Our target was a histidine kinase from Hyphomicrobiales, possibly a single domain of it: MMGMALKQDVAMACKAAGMDKPVDLVHLARQTMGDRDLEREVLGLFLSHCDAYLDEFKNAPDALCRKEAAHRIKGAARSLGAWELAELAELAEAPNYSDFKLLETAAYRVSAYIRDLTA

We started from this minibinder of 89 residues: VLDLFKDWMELNEEDEKVFKEFIDKVKNNEELKEENFDKIFKVYEGKDPSGGTLIAILIFFLYRNKKIDKKLYDKVMKKLEKLIKKKNQ

Predicted structure:
Amino acid sequence: MMGMALKQDVAMACKAAGMDKPVDLVHLARQTMGDRDLEREVLGLFLSHCDAYLDEFKNAPDALCRKEAAHRIKGAARSLGAWELAELAELAEAPNYSDFKLLETAAYRVSAYIRDLTA
Amino acid sequence: VLDLFKDWMELNEEDEKVFKEFIDKVKNNEELKEENFDKIFKVYEGKDPSGGTLIAILIFFLYRNKKIDKKLYDKVMKKLEKLIKKKNQ
């Protein structure tokens, strides 16, 4: 509890200062050659598929399908430089993974950040 | 750009080489032909539908930056749109 509360306080302060960002914008700029329109399109692609990927994971009929859904989330997250989401998605590839809510929360944090960037 | 496709489309070693060849032609200002796009479309046929949209974003970027003319753009975009619709059915 103390570690969780301290972590949340640090995360809030870093976000206010722009130090704890869900998307590594330097990485993204490198991948899109600094082209702002290309950045917006790639970010929009994540927004358009995020819910579908999460639904595929949640509703997967077996462990293989769930692993494939998690793997797709990981790939998209790495492309954007969403490193925390990518790490959680990698863990979610395990056949006995059970913490969908943690994965969902991380994905929505990325989506919310993208919406603020592109609004 | 190559790493964007590699990660998003989860390209294996062989498919990554196909995309690298394409991206290198763009970097070197070499003339792009329909056959070059056909190779990357073949890679997409085995991938997630979002990969097709990412390729469409690349094609539009190439057209906007005058790397391909409208005739080629229309042809390859129409071909890609058919592939995307086929996967969604």

The site was mostly helical. At one end, the target's Gln31 and loop residue Met33 lay near an acidic patch of Asp35, Asp37 and Glu41. Its Val42, Leu45 and Phe46 formed a hydrophobic middle, while His49, Tyr53, His71 and Arg72 made a more polar edge. The binder met this surface with its first and fourth helices and a few loop residues. Every structure and outcome here was computed, with no measured affinity behind it.

We began with F61P, in the binder's fourth helix. According to the structural model, it greatly decreased binding. Phe61 had rested against the target's Met33, Asp35 and Leu38, whereas the proline variant could not be placed reliably. Proline removed the aromatic ring and may also have distorted the helix, so the starting design remained the current lead.

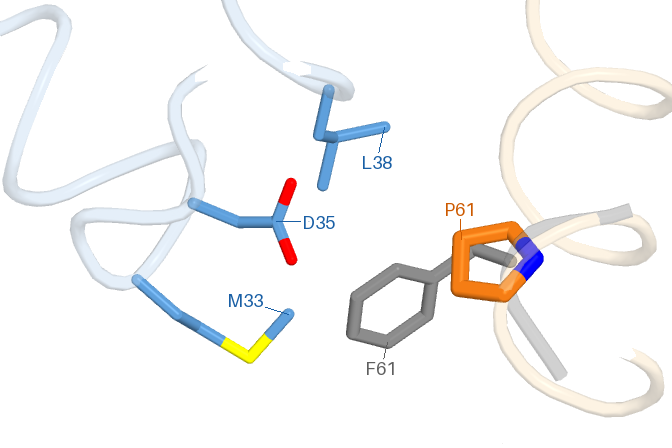
F61P is overlaid on the earlier pose, with the old side chain gray, the new one orange, and target residues Met33, Asp35 and Leu38 blue. Throughout, dashed lines are the polar contacts of just the one model drawn; the text follows the consensus of the predictions, so the two can differ.

Given R64G, in round two, the model expected sharply diminished binding. From the same helix, Arg64 had formed salt bridges with the target's Asp35 and Asp37. With glycine, no dependable complex emerged, plausibly because the charge pairing was gone and the helix more flexible. We kept arginine.

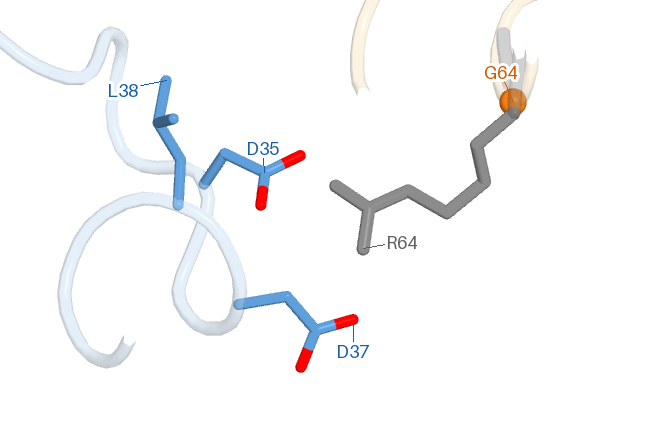
R64G is overlaid on the earlier pose beside target residues Asp35, Asp37 and Leu38.

As a result of V1M, in round three, predicted affinity increased greatly. At the binder's N-terminus, Val1 had touched the target's Met33 and made a backbone-to-backbone hydrogen bond with Gln31. Methionine preserved both and added another backbone-mediated bond to Gln31. Its longer, flexible side chain perhaps let the terminus settle more snugly. This variant became the current lead.

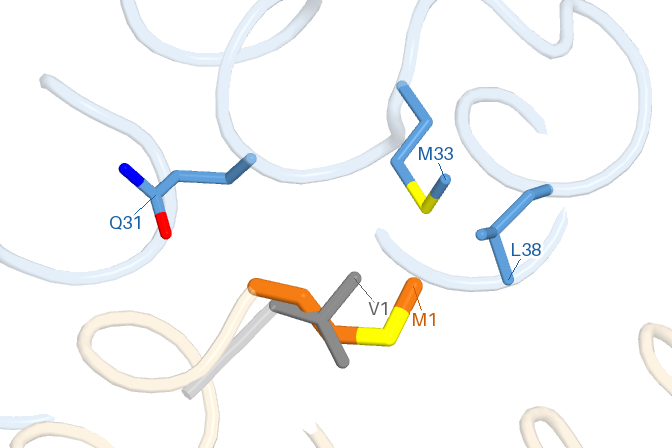
V1M is shown with target residues Gln31, Met33 and Leu38.

Should M1S be made, ran the prediction in round four, recognition of the target would deteriorate severely. Met1 had engaged the target's Gln31 and Met33, but the serine variant had no trustworthy placement. Serine offered the same backbone groups, which suggested that the nonpolar side chain helped hold them in position. Methionine stayed.

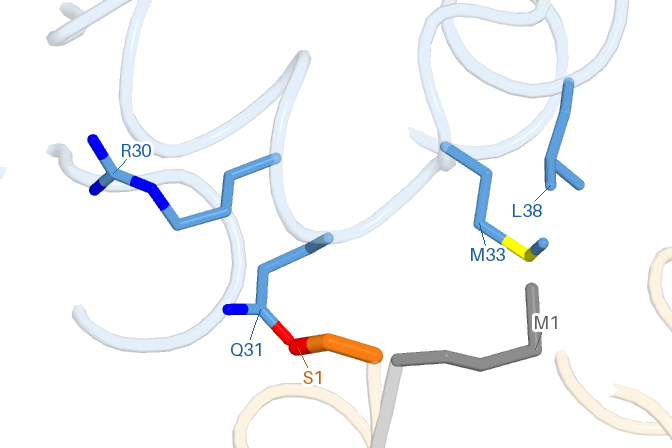
M1S is overlaid on the earlier pose beside target residues Arg30, Gln31, Met33 and Leu38.

In round five, predicted affinity for the D7N variant stayed about the same. In the first helix, aspartate and asparagine both lay against the target's Arg78 and Ser79. The negative charge therefore seemed dispensable, even beside an arginine. The current lead retained Asp7.

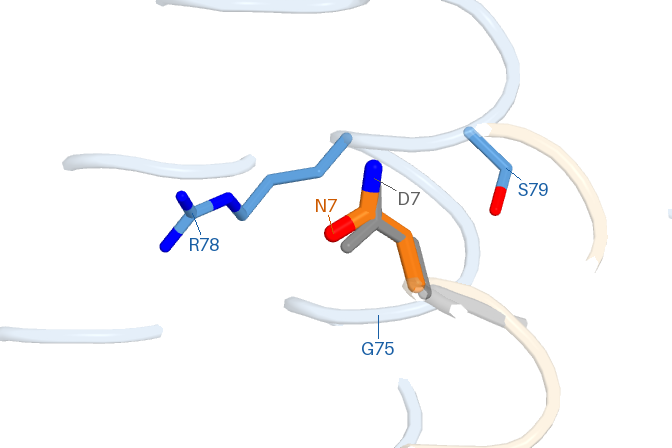
D7N is shown with target residues Gly75, Arg78 and Ser79.

Round six brought M1R, which was predicted to make a far looser binder than the current lead. In place of methionine's contacts with the target's Gln31 and Met33, there was no convincing bound arrangement. Length alone was apparently insufficient, and arginine's charged tip may have been a poor neighbor for Met33. We set the substitution aside.

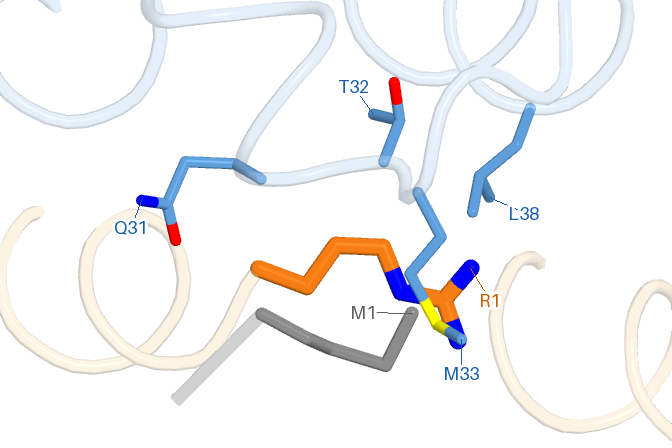
M1R is overlaid on the earlier pose beside target residues Gln31, Thr32, Met33 and Leu38.

According to the structural model, E10D, in round seven, increased binding. In the loop after the first helix, Glu10 had leaned on the target's His71 and hydrogen-bonded to the backbone of Arg72. Aspartate stayed against His71 and bonded to that residue instead. Being one methylene shorter, it probably presented the same charge at a more suitable distance. We carried Asp10 forward.

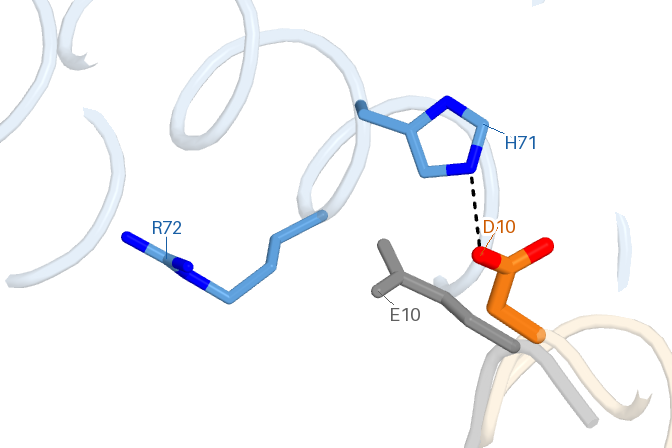
E10D is shown with target residues His71 and Arg72.

Given T53E, in round eight, the model expected improved binding. The binder's Thr53, in the fourth helix, had sat against the target's Leu45. Glutamate maintained that contact and reached the target's His49 with a hydrogen bond. Here extra length seemed useful, linking the hydrophobic middle to the polar edge, and Glu53 joined the current lead.

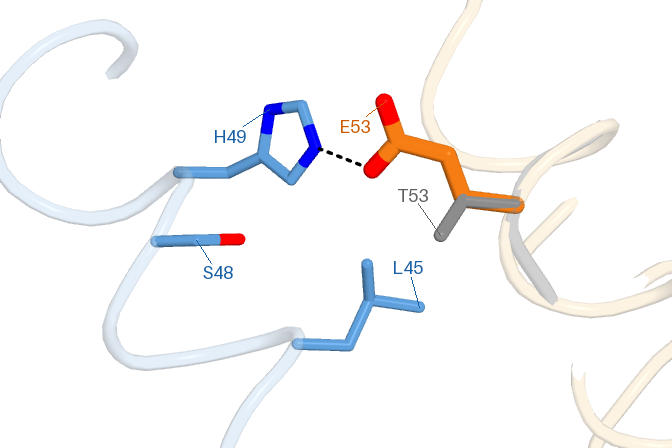
T53E is shown with target residues Leu45, Ser48 and His49.

With D48E, in round nine, computed affinity roughly held. The binder's loop residue Asp48 had hydrogen-bonded to the target's Tyr53 and formed a salt bridge with Arg72. Glutamate kept the hydrogen bond and still touched Arg72, but lost the salt bridge, apparently at little cost. We stayed with aspartate.

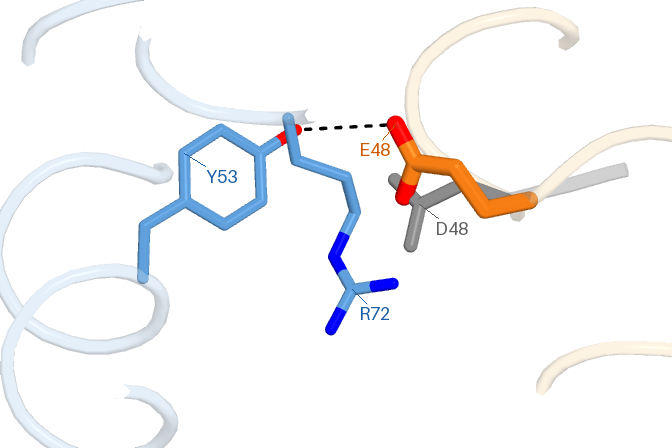
D48E is shown with target residues Tyr53 and Arg72.

Should E53Q be made, the model indicated in round ten, recognition would continue essentially unaltered. Like glutamate, glutamine contacted the target's Leu45 and hydrogen-bonded to His49. That pointed to reach and hydrogen bonding, more than charge, as the advantage over threonine. Glu53 remained.

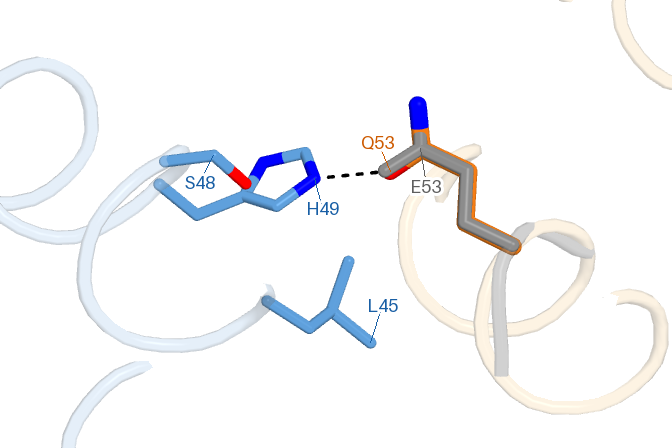
E53Q is shown with target residues Leu45, Ser48 and His49.

In round eleven, predicted affinity for the F61Y variant was about level with the current lead. Tyrosine covered the target's Met33, Asp35 and Leu38 just as phenylalanine had. Set beside the proline result, this suggested that either aromatic ring suited the position and that the hydroxyl added little. We kept Phe61.

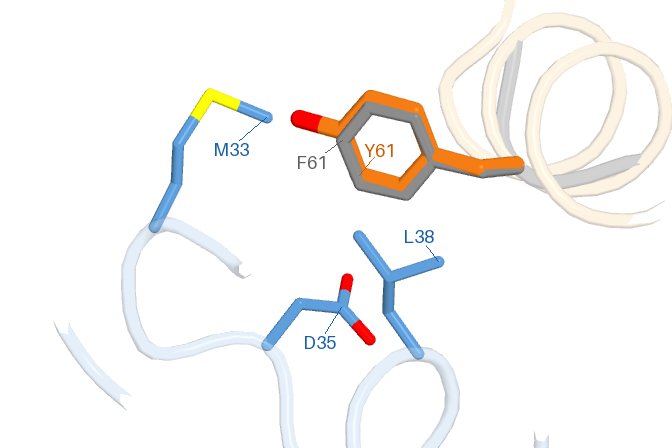
F61Y is shown with target residues Met33, Asp35 and Leu38.

Round twelve brought L4V, which was expected to make a much looser binder. From the first helix, Leu4 had nestled against the target's Val42 and Ser79, with backbone-mediated hydrogen bonds to Gln31 and Ser79. Valine held on to Ser79, but no longer reached Val42 and only rested against Gln31. The binder's neighboring residues shifted too: Met1 left the target's Met33 for Leu38, and Asp3 gained packing and a hydrogen bond with Gln31. The shorter, beta-branched side chain seemed to unsettle this whole corner, and the new contacts did not compensate. Leucine stayed.

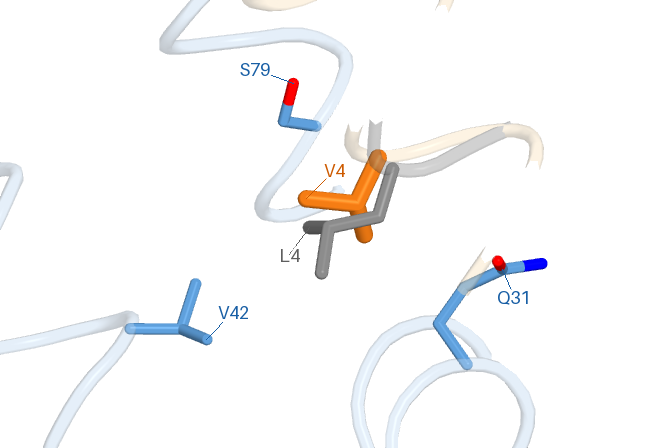
L4V is shown with target residues Gln31, Val42 and Ser79.

According to the structural model, F60R, in round thirteen, increased binding. Phe60, in the fourth helix, had made no lasting contact with the target, whereas arginine formed a salt bridge with the target's Glu41. A long, positive side chain apparently put an idle position to work against the acidic patch. This variant became the current lead.

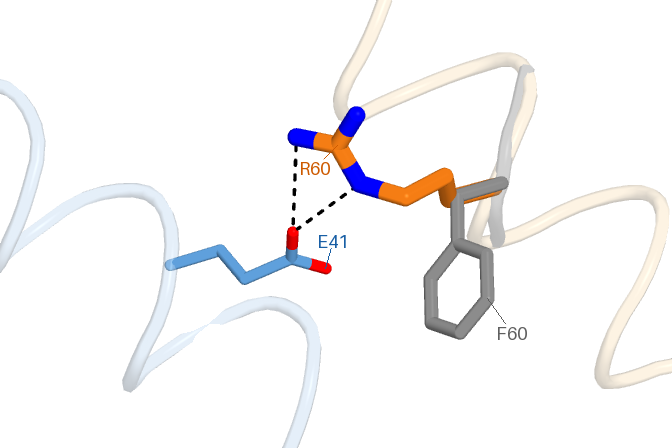
F60R is shown with target residue Glu41.

Given D48E again, now alongside Arg60 in round fourteen, the model expected largely unaltered binding. This time glutamate lost both the hydrogen bond to the target's Tyr53 and the salt bridge to Arg72, keeping only its packing against the arginine. The contacts did not explain why those losses mattered so little. Asp48 was retained.

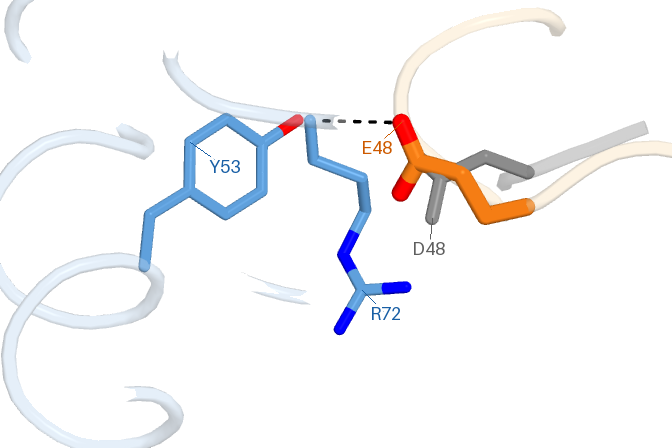
D48E is shown beside the target's Tyr53 and Arg72.

With E53Q repeated on the current lead in round fifteen, predicted affinity held about steady. Either side chain again touched the target's Leu45 and bonded to His49, supporting the idea that charge was optional here. We continued with glutamate.

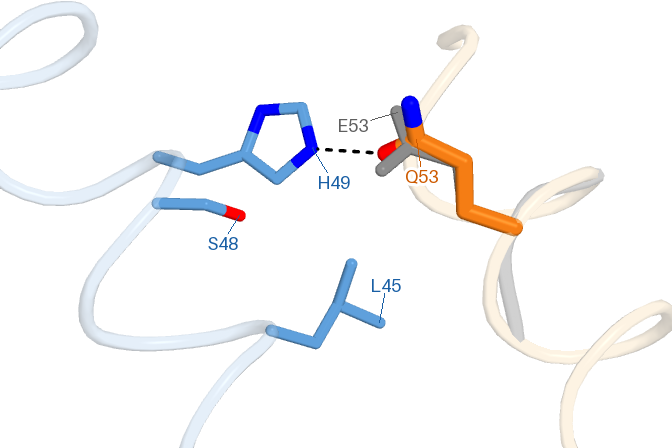
E53Q is shown beside the target's Leu45, Ser48 and His49.

Should I57A be made, ran the prediction in round sixteen, recognition would continue much as before. In the fourth helix, Ile57 had by now been touching the target's Glu41, Val42 and Leu45. Alanine reached only Glu41, and the binder's Met1 also lost its backbone-to-backbone bond with the target's Gln31. The contacts offered no clear reason for this tolerance. Isoleucine stayed.

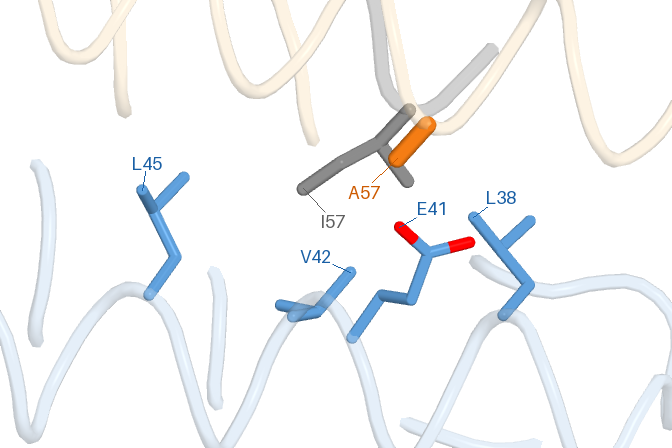
I57A is shown with target residues Leu38, Glu41, Val42 and Leu45.

The best design overall was therefore the one from round thirteen, combining V1M, E10D, T53E and F60R: MLDLFKDWMDLNEEDEKVFKEFIDKVKNNEELKEENFDKIFKVYEGKDPSGGELIAILIRFLYRNKKIDKKLYDKVMKKLEKLIKKKNQ

It was predicted to bind far better than the start, and its interface was modelled with confidence. In that complex, the binder's Asp7 also formed a salt bridge with the target's Arg78, its Arg64 reached Glu41 as well as Asp35 and Asp37, and its Asn65 hydrogen-bonded to Asp35.

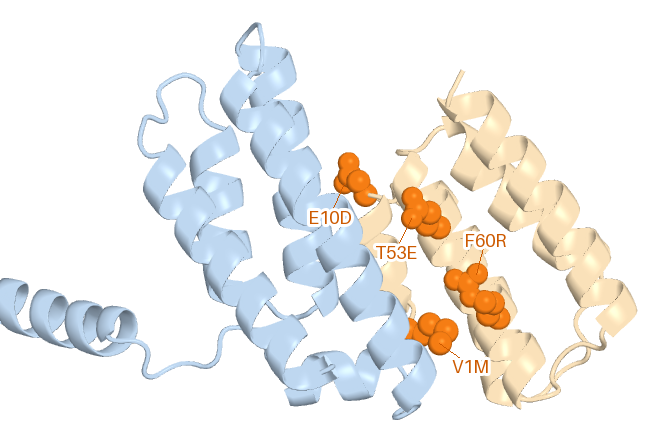
The final complex shows the target in pale blue and the binder in pale orange, with side chains that differ from the start as orange spheres.

So what did this target want from a binder? Near the binder's N-terminus, the predictions favored nonpolar side chains with enough reach: Met1 against the target's Met33, and Leu4 against its Val42 and Ser79. In the fourth helix, they favored an aromatic ring at position 61 over the target's Leu38, with arginines at 60 and 64 facing the acidic patch. Along the polar edge, they favored hydrogen-bond partners of suitable length: aspartate at binder position 10 for the target's His71, and glutamate or glutamine at 53 for its His49. The binder's Trp8 and Leu54 covered the hydrophobic middle, though neither was varied, so their importance went untested.

Binder positions 7, 48 and 57 tolerated the substitutions tried, even where contacts disappeared. What the predictions argued strongly against was valine, serine or arginine at position 1, valine at 4, proline at 61 and glycine at 64.